The binder covers a largely helical surface on a PAS domain-containing protein from Alphaproteobacteria. Greasy leucine and methionine side chains run across this surface, with charged and polar groups among them.

Target sequence: MLINAETVDLVIDSATSIFSDGHGEFAEMLEQLPAAIYVTDKDGTIIYFNRACVTLSGREPVLGVDKWCVTWKLYTVEGERLPHDECPMAVAIQQRRQIRDVEAVAERPDGSRVNFIPYPTPVFNESGDLSGAVNLLLEVRQADKPRYLRQQAERCRSLANETGSSTLVETLMLMAAKYDEQALRMNR

Starting minibinder: MKKEYPEILKFAIELAKKYGGSPEINLEKLFFFIDLIENTGMTVEEAKKDENFKELIKIVKAIAKQ

Folding the sequences together gives this model.
């Protein structure tokens, strides 16, 4: 599972562009994403979610009604109930900053639970006013970063040995070094 | 440029669907393709035409079937 901050930011920026800049031709690709992504207005009201959100949360959010998070019930990793208006998305909107590296636990209506990491990012218009927020939710199994990053580094090195392109060798070896560095940062 | 981001994501989705080895898009492969496209420095249009990039994608596909 690759959790590269630059890659996460690209996905979030794509969703921001689709909803802020009217790239309607790209909207259907968000539905195809295997990762949960949803969008709120400036008040935290959910205005879009993809199918992966339903898989993660176990329920259908009600557009224009539900606020802050698509989950049914939310907890801290310590097991404390976390009201939706105190969730990472709510914090991001209130503090006008992105939130990263905060794990949470979603309980589904059937009683099952999933650990995930949200990546909430407030969106501002050209005047600097809050216009909404985008959130990407990755299951912790999807975010087992150090082992996955090391595996990706080895894959890049293997691919570099198989291509005849010196430019791609350089690209792949750079990627491998980046993955290894990120894995070391996570292994504290 | 921000204009390119939706194009990169779309292309990475296409690659993950075509070369994923399963009917559902694998998040790991999707993120790998995004990283690959980004690190080449090529536009999506350039990458689609580049013979070395196309050959690399074939190698990735062969590995995914194992």
């Amino acid at each position: 599972m690759l959790i590269n901050a630059e890659t996460v930011d690209l996905v979030i920026d794509s969703a921001t562009s689709i909803f802020s800049d009217g790239h309607g031709e790209f909207a259907e690709m968000l539905e195809q994403l295997p990762a949960a992504i949803y969008v709120t207005d400036k008040d935290g009201t959910i205005i879009y979610f993809n199918r992966a959100c339903v898989t993660l949360s176990g329920r259908e959010p009600v557009l224009g009604v539900d606020k802050w998070c698509v989950t049914w019930k939310l907890y801290t990793v310590e097991g404390e109930r976390l009201p939706h208006d105190e969730c990472p998305m709510a914090v991001a909107i209130q503090q006008r900053r992105q939130i990263r590296d905060v794990e949470a636990v979603a309980e589904r209506p059937d009683g099952s639970r999933v650990n995930f990491i949200p990546y909430p990012t407030p969106v501002f218009n050209e005047s600097g006013d809050l216009s909404g927020a985008v959130n990407l939710l990755l299951e912790v199994r999807q975010a087992d970063k150090p082992r996955y990053l090391r595996q990706q580094a080895e894959r890049c090195r293997s691919l570099a040995n198989e291509t005849g392109s010196s430019t791609l060798v350089e690209t792949l070896m750079l990627m491998a070094a980046k993955y290894d560095e990120q894995a070391l940062r996570m292994n504290r | 440029m921000k204009k390119e981001y939706p194009e990169i994501l779309k292309f990475a989705i296409e690659l993950a669907k075509k070369y994923g080895g399963s009917p559902e898009i694998n998040l790991e492969k999707l993120f790998f393709f995004i990283d690959l496209i980004e690190n080449t420095g090529m536009t999506v249009e350039e990458a689609k035409k580049d013979e070395n990039f196309k050959e690399l994608i074939k190698i990735v596909k062969a590995i995914a079937k194992q």

Structures and binding changes alike come from computation, with nothing measured in the lab. Each variant is built on, and compared with, the best design so far, called the reference. Substitutions are always in the binder.

## Variant 1: position 1

After Met1Ser, how well does this binder bind?

Prediction: Probably about as well as before. Neither side chain makes steady contact with the target from this terminal loop, so there is apparently little to gain or lose. Met1 stays.

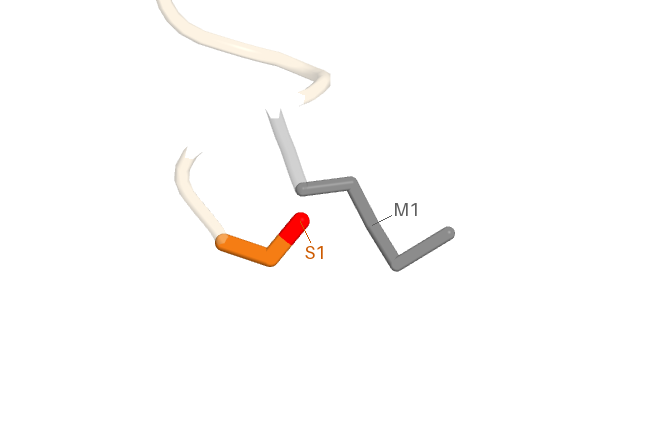
Met1Ser, with no target residue near enough to draw; close-ups show old side chains in gray, new ones in orange and target residues in blue. Here and below, any dashes link polar atoms that lie close in one sampled model; the text goes by what most predictions agree on, which may be fewer bonds.

## Variant 2: positions 5 and 38

Should we expect Tyr5His with Glu38Leu to leave binding intact, or change it?

Prediction: Change it, for the better. In helix 1, histidine preserves tyrosine's contacts with target Leu10, Asp13 and Ser14 and adds a hydrogen bond to Asp13. In helix 2, Leu38 still rests against target Leu10 and also meets Glu6, where a glutamate risks repulsion. Either substitution could be responsible, and both enter the reference.

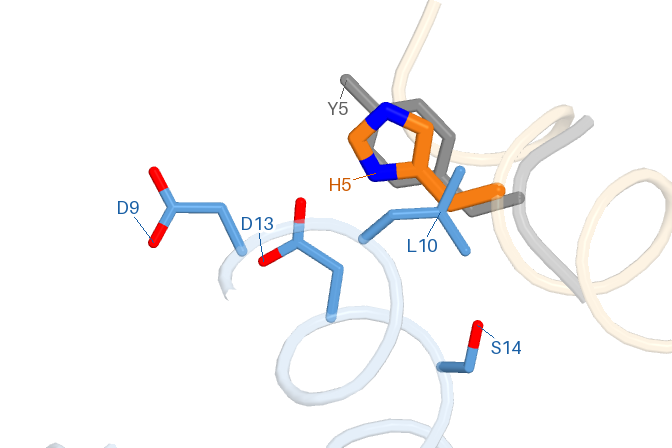
Tyr5His beside target Asp9, Leu10, Asp13 and Ser14.

## Variant 3: position 63

Would you keep the Ile63Leu variant or drop it?

Prediction: Either way; binding hardly shifts. Isoleucine in helix 4 lies against target Leu159, whereas leucine only grazes Ser158 and Leu159. That looser fit seems to cost little, and the reference retains Ile63.

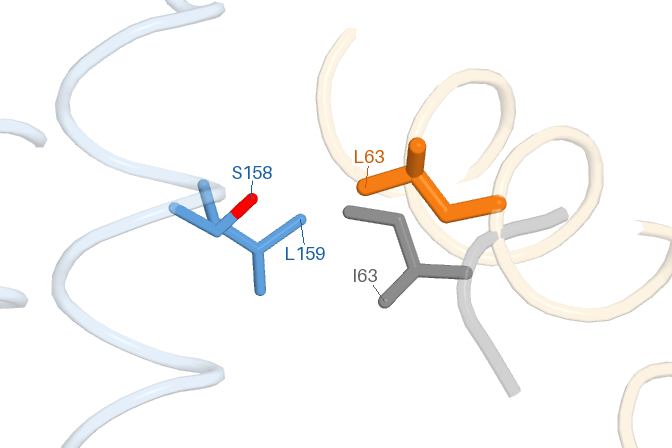
Ile63Leu with target Ser158 and Leu159.

## Variant 4: positions 9 and 32

How do Leu9Lys and Phe32Asn affect recognition of the target?

Prediction: Recognition suffers greatly. In the reference, Leu9 in helix 1 nestles against target Ser14, Met29 and Leu33, while Phe32 in helix 2 meets target Met175. The variant finds no reliable placement, so its contacts cannot be read. Charged or polar groups plausibly suit these greasy patches poorly, though the two effects cannot be separated. Both are dropped.

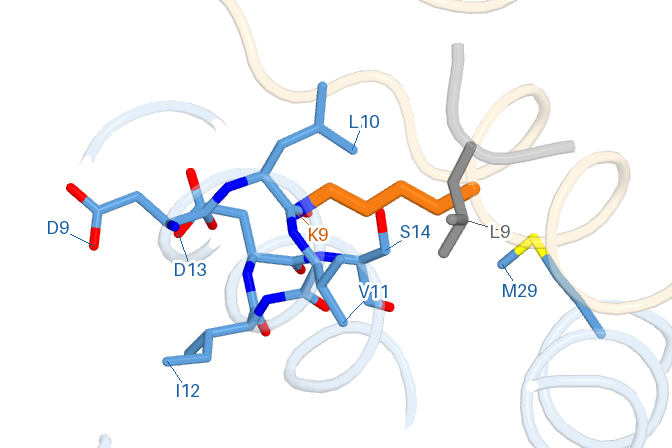
Leu9Lys, laid onto the reference's pose, near target Leu10, Ser14 and Met29.

## Variant 5: positions 31 and 34

With Phe31Gly and Ile34Val in place, how well does the binder bind?

Prediction: Probably less well. Phe31 covers target Thr7 and Leu138, but glycine only brushes Thr7. Valine at 34 holds on to target Thr7 and loses isoleucine's reach to Leu10. Lost packing is a likely cause, and glycine may also loosen helix 2. Neither is kept.

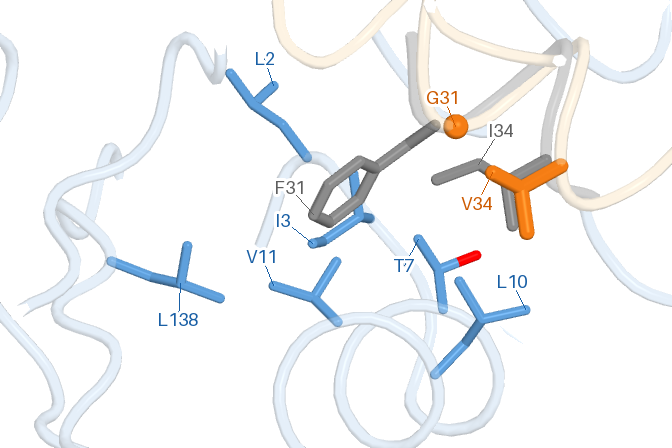
Phe31Gly and Ile34Val facing target Thr7, Leu10 and Leu138.

## Variant 6: position 28

Should we expect Glu28Asp to alter binding?

Prediction: No, it leaves binding intact. Glutamate in helix 2 leans on target Tyr148. The shorter aspartate does too, adding a hydrogen bond to it and a salt bridge to target Arg141. Such links may gain little when water competes for the same groups. Glu28 stays.

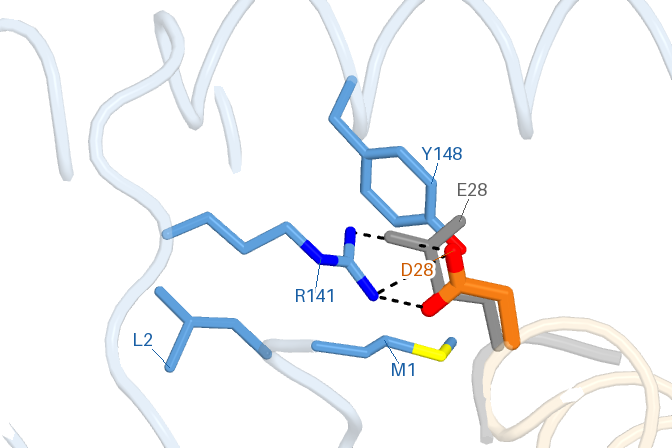
Glu28Asp near target Arg141 and Tyr148.

## Variant 7: positions 28 and 36

Would you keep or drop Glu28Arg with Leu36Ala?

Prediction: Either way; binding is much the same. Arginine maintains the contact with target Tyr148 and lies against Arg155, despite their like charges. Further along helix 2, alanine still reaches target Met175, as leucine does. Both positions seem tolerant here, unless the effects cancel. The reference is unchanged.

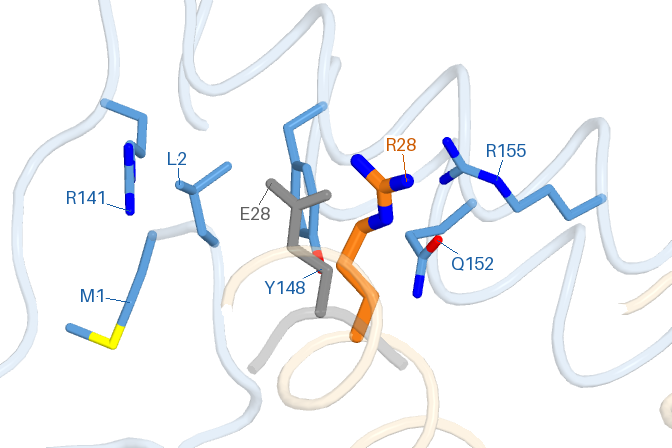
Glu28Arg among target Arg141, Tyr148, Gln152 and Arg155.

## Variant 8: position 63

What does Ile63Ala do to recognition?

Prediction: Recognition looks essentially the same. Alanine gives up isoleucine's contact with target Leu159 and finds no steady replacement, suggesting that this reference depends little on position 63. Ile63 remains.

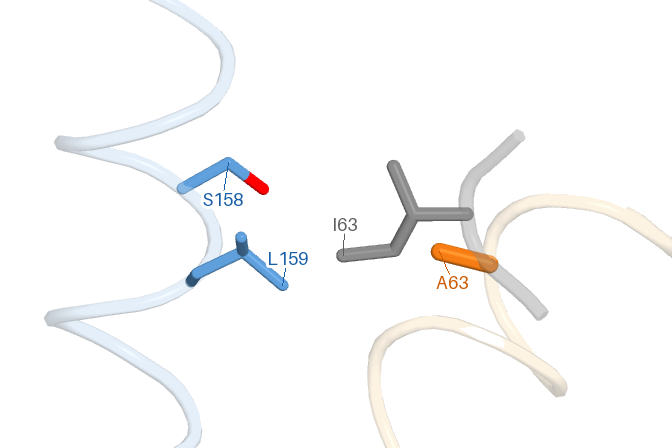
Ile63Ala opposite target Ser158 and Leu159.

## Variant 9: position 48

After Lys48Asn, how well does the binder bind?

Prediction: Probably far better. Yet neither residue steadily touches the target from helix 3. Elsewhere, binder Glu28 gains a hydrogen bond to target Gln152, while binder Asp35 loses one to target Tyr179. The contacts do not explain so large a gain; an indirect effect on the binder's fold is possible. Asn48 joins the reference.

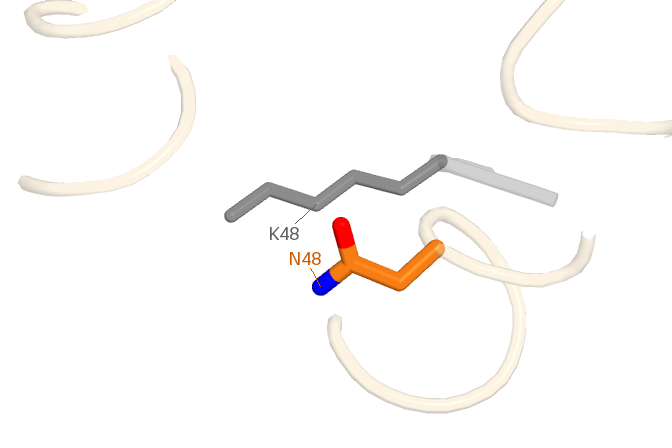
Lys48Asn, with no target residue close enough to show.

## Variant 10: positions 28 and 63

Should we expect Glu28Asp together with Ile63Leu to change binding?

Prediction: Yes, for the better. Glu28 in the current reference hydrogen-bonds to target Tyr148 and Gln152 and forms a salt bridge with Arg155; aspartate retains the Tyr148 and Arg155 links. Leu63 extends isoleucine's packing on target Leu159 to Arg155 as well. Each substitution alone is neutral in the earlier reference, so the gain may depend on their pairing or on Asn48. Both are carried forward.

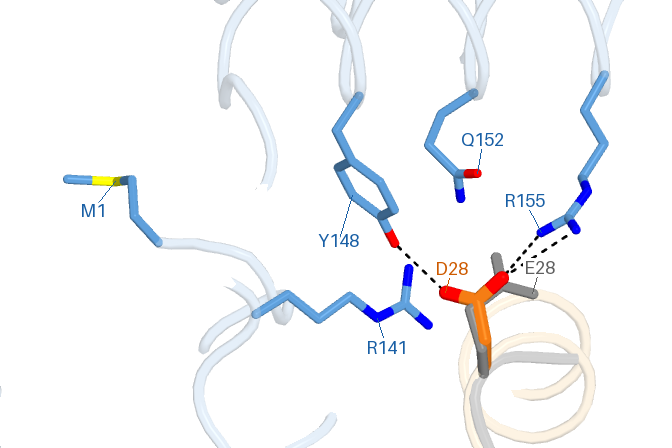
Glu28Asp with target Tyr148, Gln152 and Arg155.

## Variant 11: positions 3 and 10

Would you keep the variant with Lys3Glu and Lys10Ser?

Prediction: Drop it; binding suffers badly. Position 3 has no steady target contact before or after. Lys10, also in helix 1, lies along target Met29, which serine scarcely reaches. Binder Asp28 also loses its bonds to target Tyr148 and Arg155. Lysine's long carbon chain may matter, but so may the pair's shift toward negative charge.

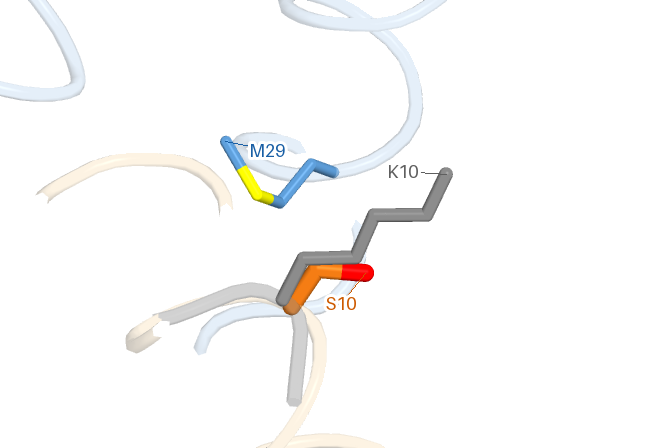
Lys10Ser next to target Met29.

## Variant 12: position 56

How does Leu56Phe affect recognition?

Prediction: Recognition suffers severely. Leucine in helix 4 fits against target Leu168, but the larger phenylalanine hardly touches it. Binder Leu36 also loses that partner, and binder Phe32 loses target Leu172. The rigid ring probably disturbs this hydrophobic cluster, so Leu56 stays.

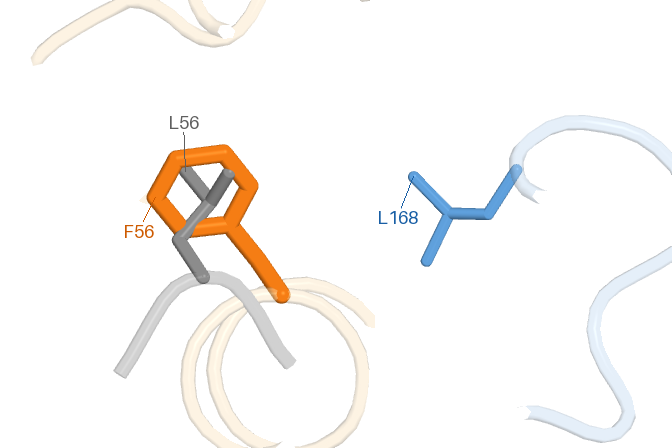
Leu56Phe beside target Leu168.

## Variant 13: positions 7 and 35

After Glu7Lys and Asp35Glu, how well does the binder bind?

Prediction: Probably far less well. Glu7 in helix 1 only skims target Phe26, and lysine makes no steady contact. Asp35 in helix 2 hydrogen-bonds to target Asn4 and Tyr179 and rests on Met175; glutamate keeps only Tyr179. The extra carbon may misplace the carboxylate, though the charge reversal at 7 could also contribute. Neither is adopted.

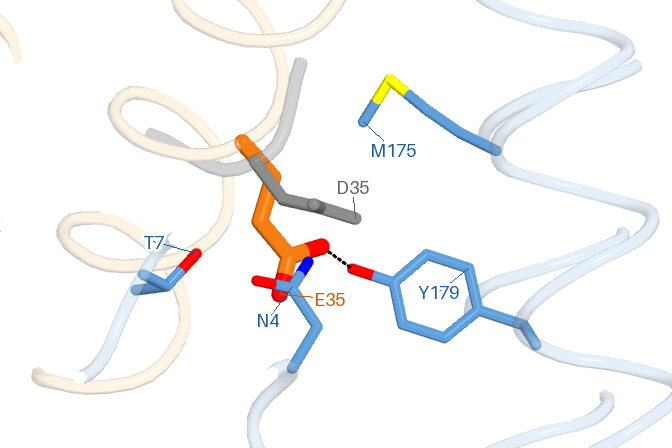
Asp35Glu among target Asn4, Thr7, Met175 and Tyr179.

## Variant 14: positions 7 and 62

Should we expect Glu7Arg with Ala62Val to leave binding intact, or change it?

Prediction: Change it, much for the worse. Arginine loses the faint touch on target Phe26, and valine loses alanine's contact with target Glu162. Branched valine may suit helix 4 less well. Both variants with a positive residue at 7 fare poorly, but neither isolates it. The reference stands.

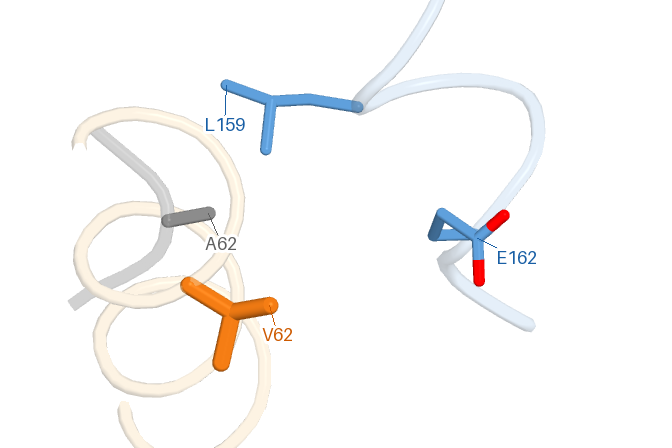
Ala62Val near target Leu159 and Glu162.

## Variant 15: positions 13 and 25

Would you keep or drop Ile13Asn with Ile25Leu?

Prediction: Drop it; binding falls sharply. Ile13 in helix 1 sits against target Met29, and Ile25 in the following loop against target Pro34. Neither replacement makes steady contact. Polar asparagine is a plausible mismatch for methionine, but leucine's different branching may matter too.

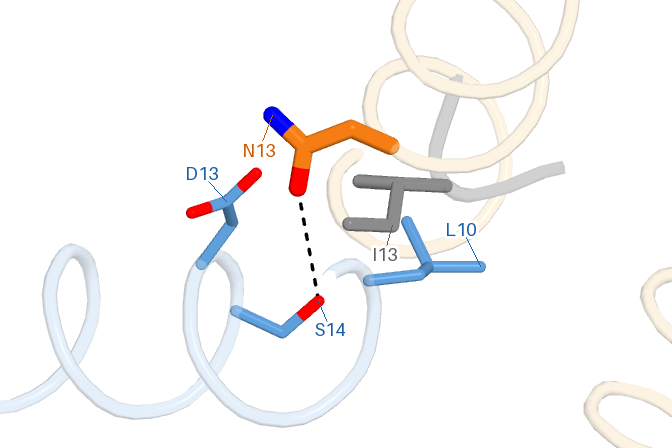
Ile13Asn, with the reference laid onto the variant's pose, near target Leu10, Asp13 and Ser14.

## What the target asks of a binder

The best design is variant 10, carrying Tyr5His, Glu28Asp, Glu38Leu, Lys48Asn and Ile63Leu. It is predicted to bind far better than the start, with a confidently modelled interface.

Final sequence: MKKEHPEILKFAIELAKKYGGSPEINLDKLFFFIDLILNTGMTVEEANKDENFKELIKIVKALAKQ

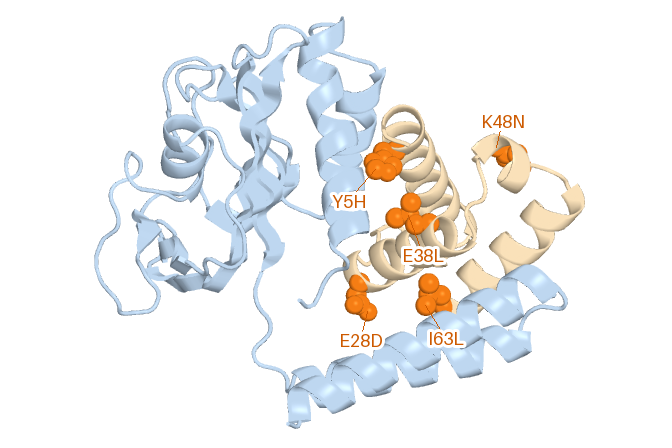
The final complex, with the target in pale blue, the binder in pale orange and side chains that differ from the start as orange spheres.

The predictions favor well-fitted hydrophobic side chains across this surface. Binder Leu9 and Ile13 cover target Met29, and binder Ile25 meets target Pro34. Binder Phe31, Ile34 and Leu38 cover the patch around target Thr7 and Leu10, while binder Phe32 and Leu56 fit the cluster of target Leu159, Leu168, Leu172 and Met175.

Among polar contacts, they favor binder His5 beside target Asp13, and a short acid at binder position 35 linking target Asn4 and Tyr179. Binder Asp28 and Leu63 work as a pair around target Arg155, although both positions tolerate other residues in an earlier reference. Asparagine is favored at binder position 48, for reasons that remain unclear.

The clearest thing to avoid is an aromatic ring at binder position 56. Evidence from paired substitutions also argues, less firmly, against polar residues at binder positions 9, 13 and 32, shorter side chains at 10, 31 and 34, longer ones at 35 and 62, and positive charge at 7.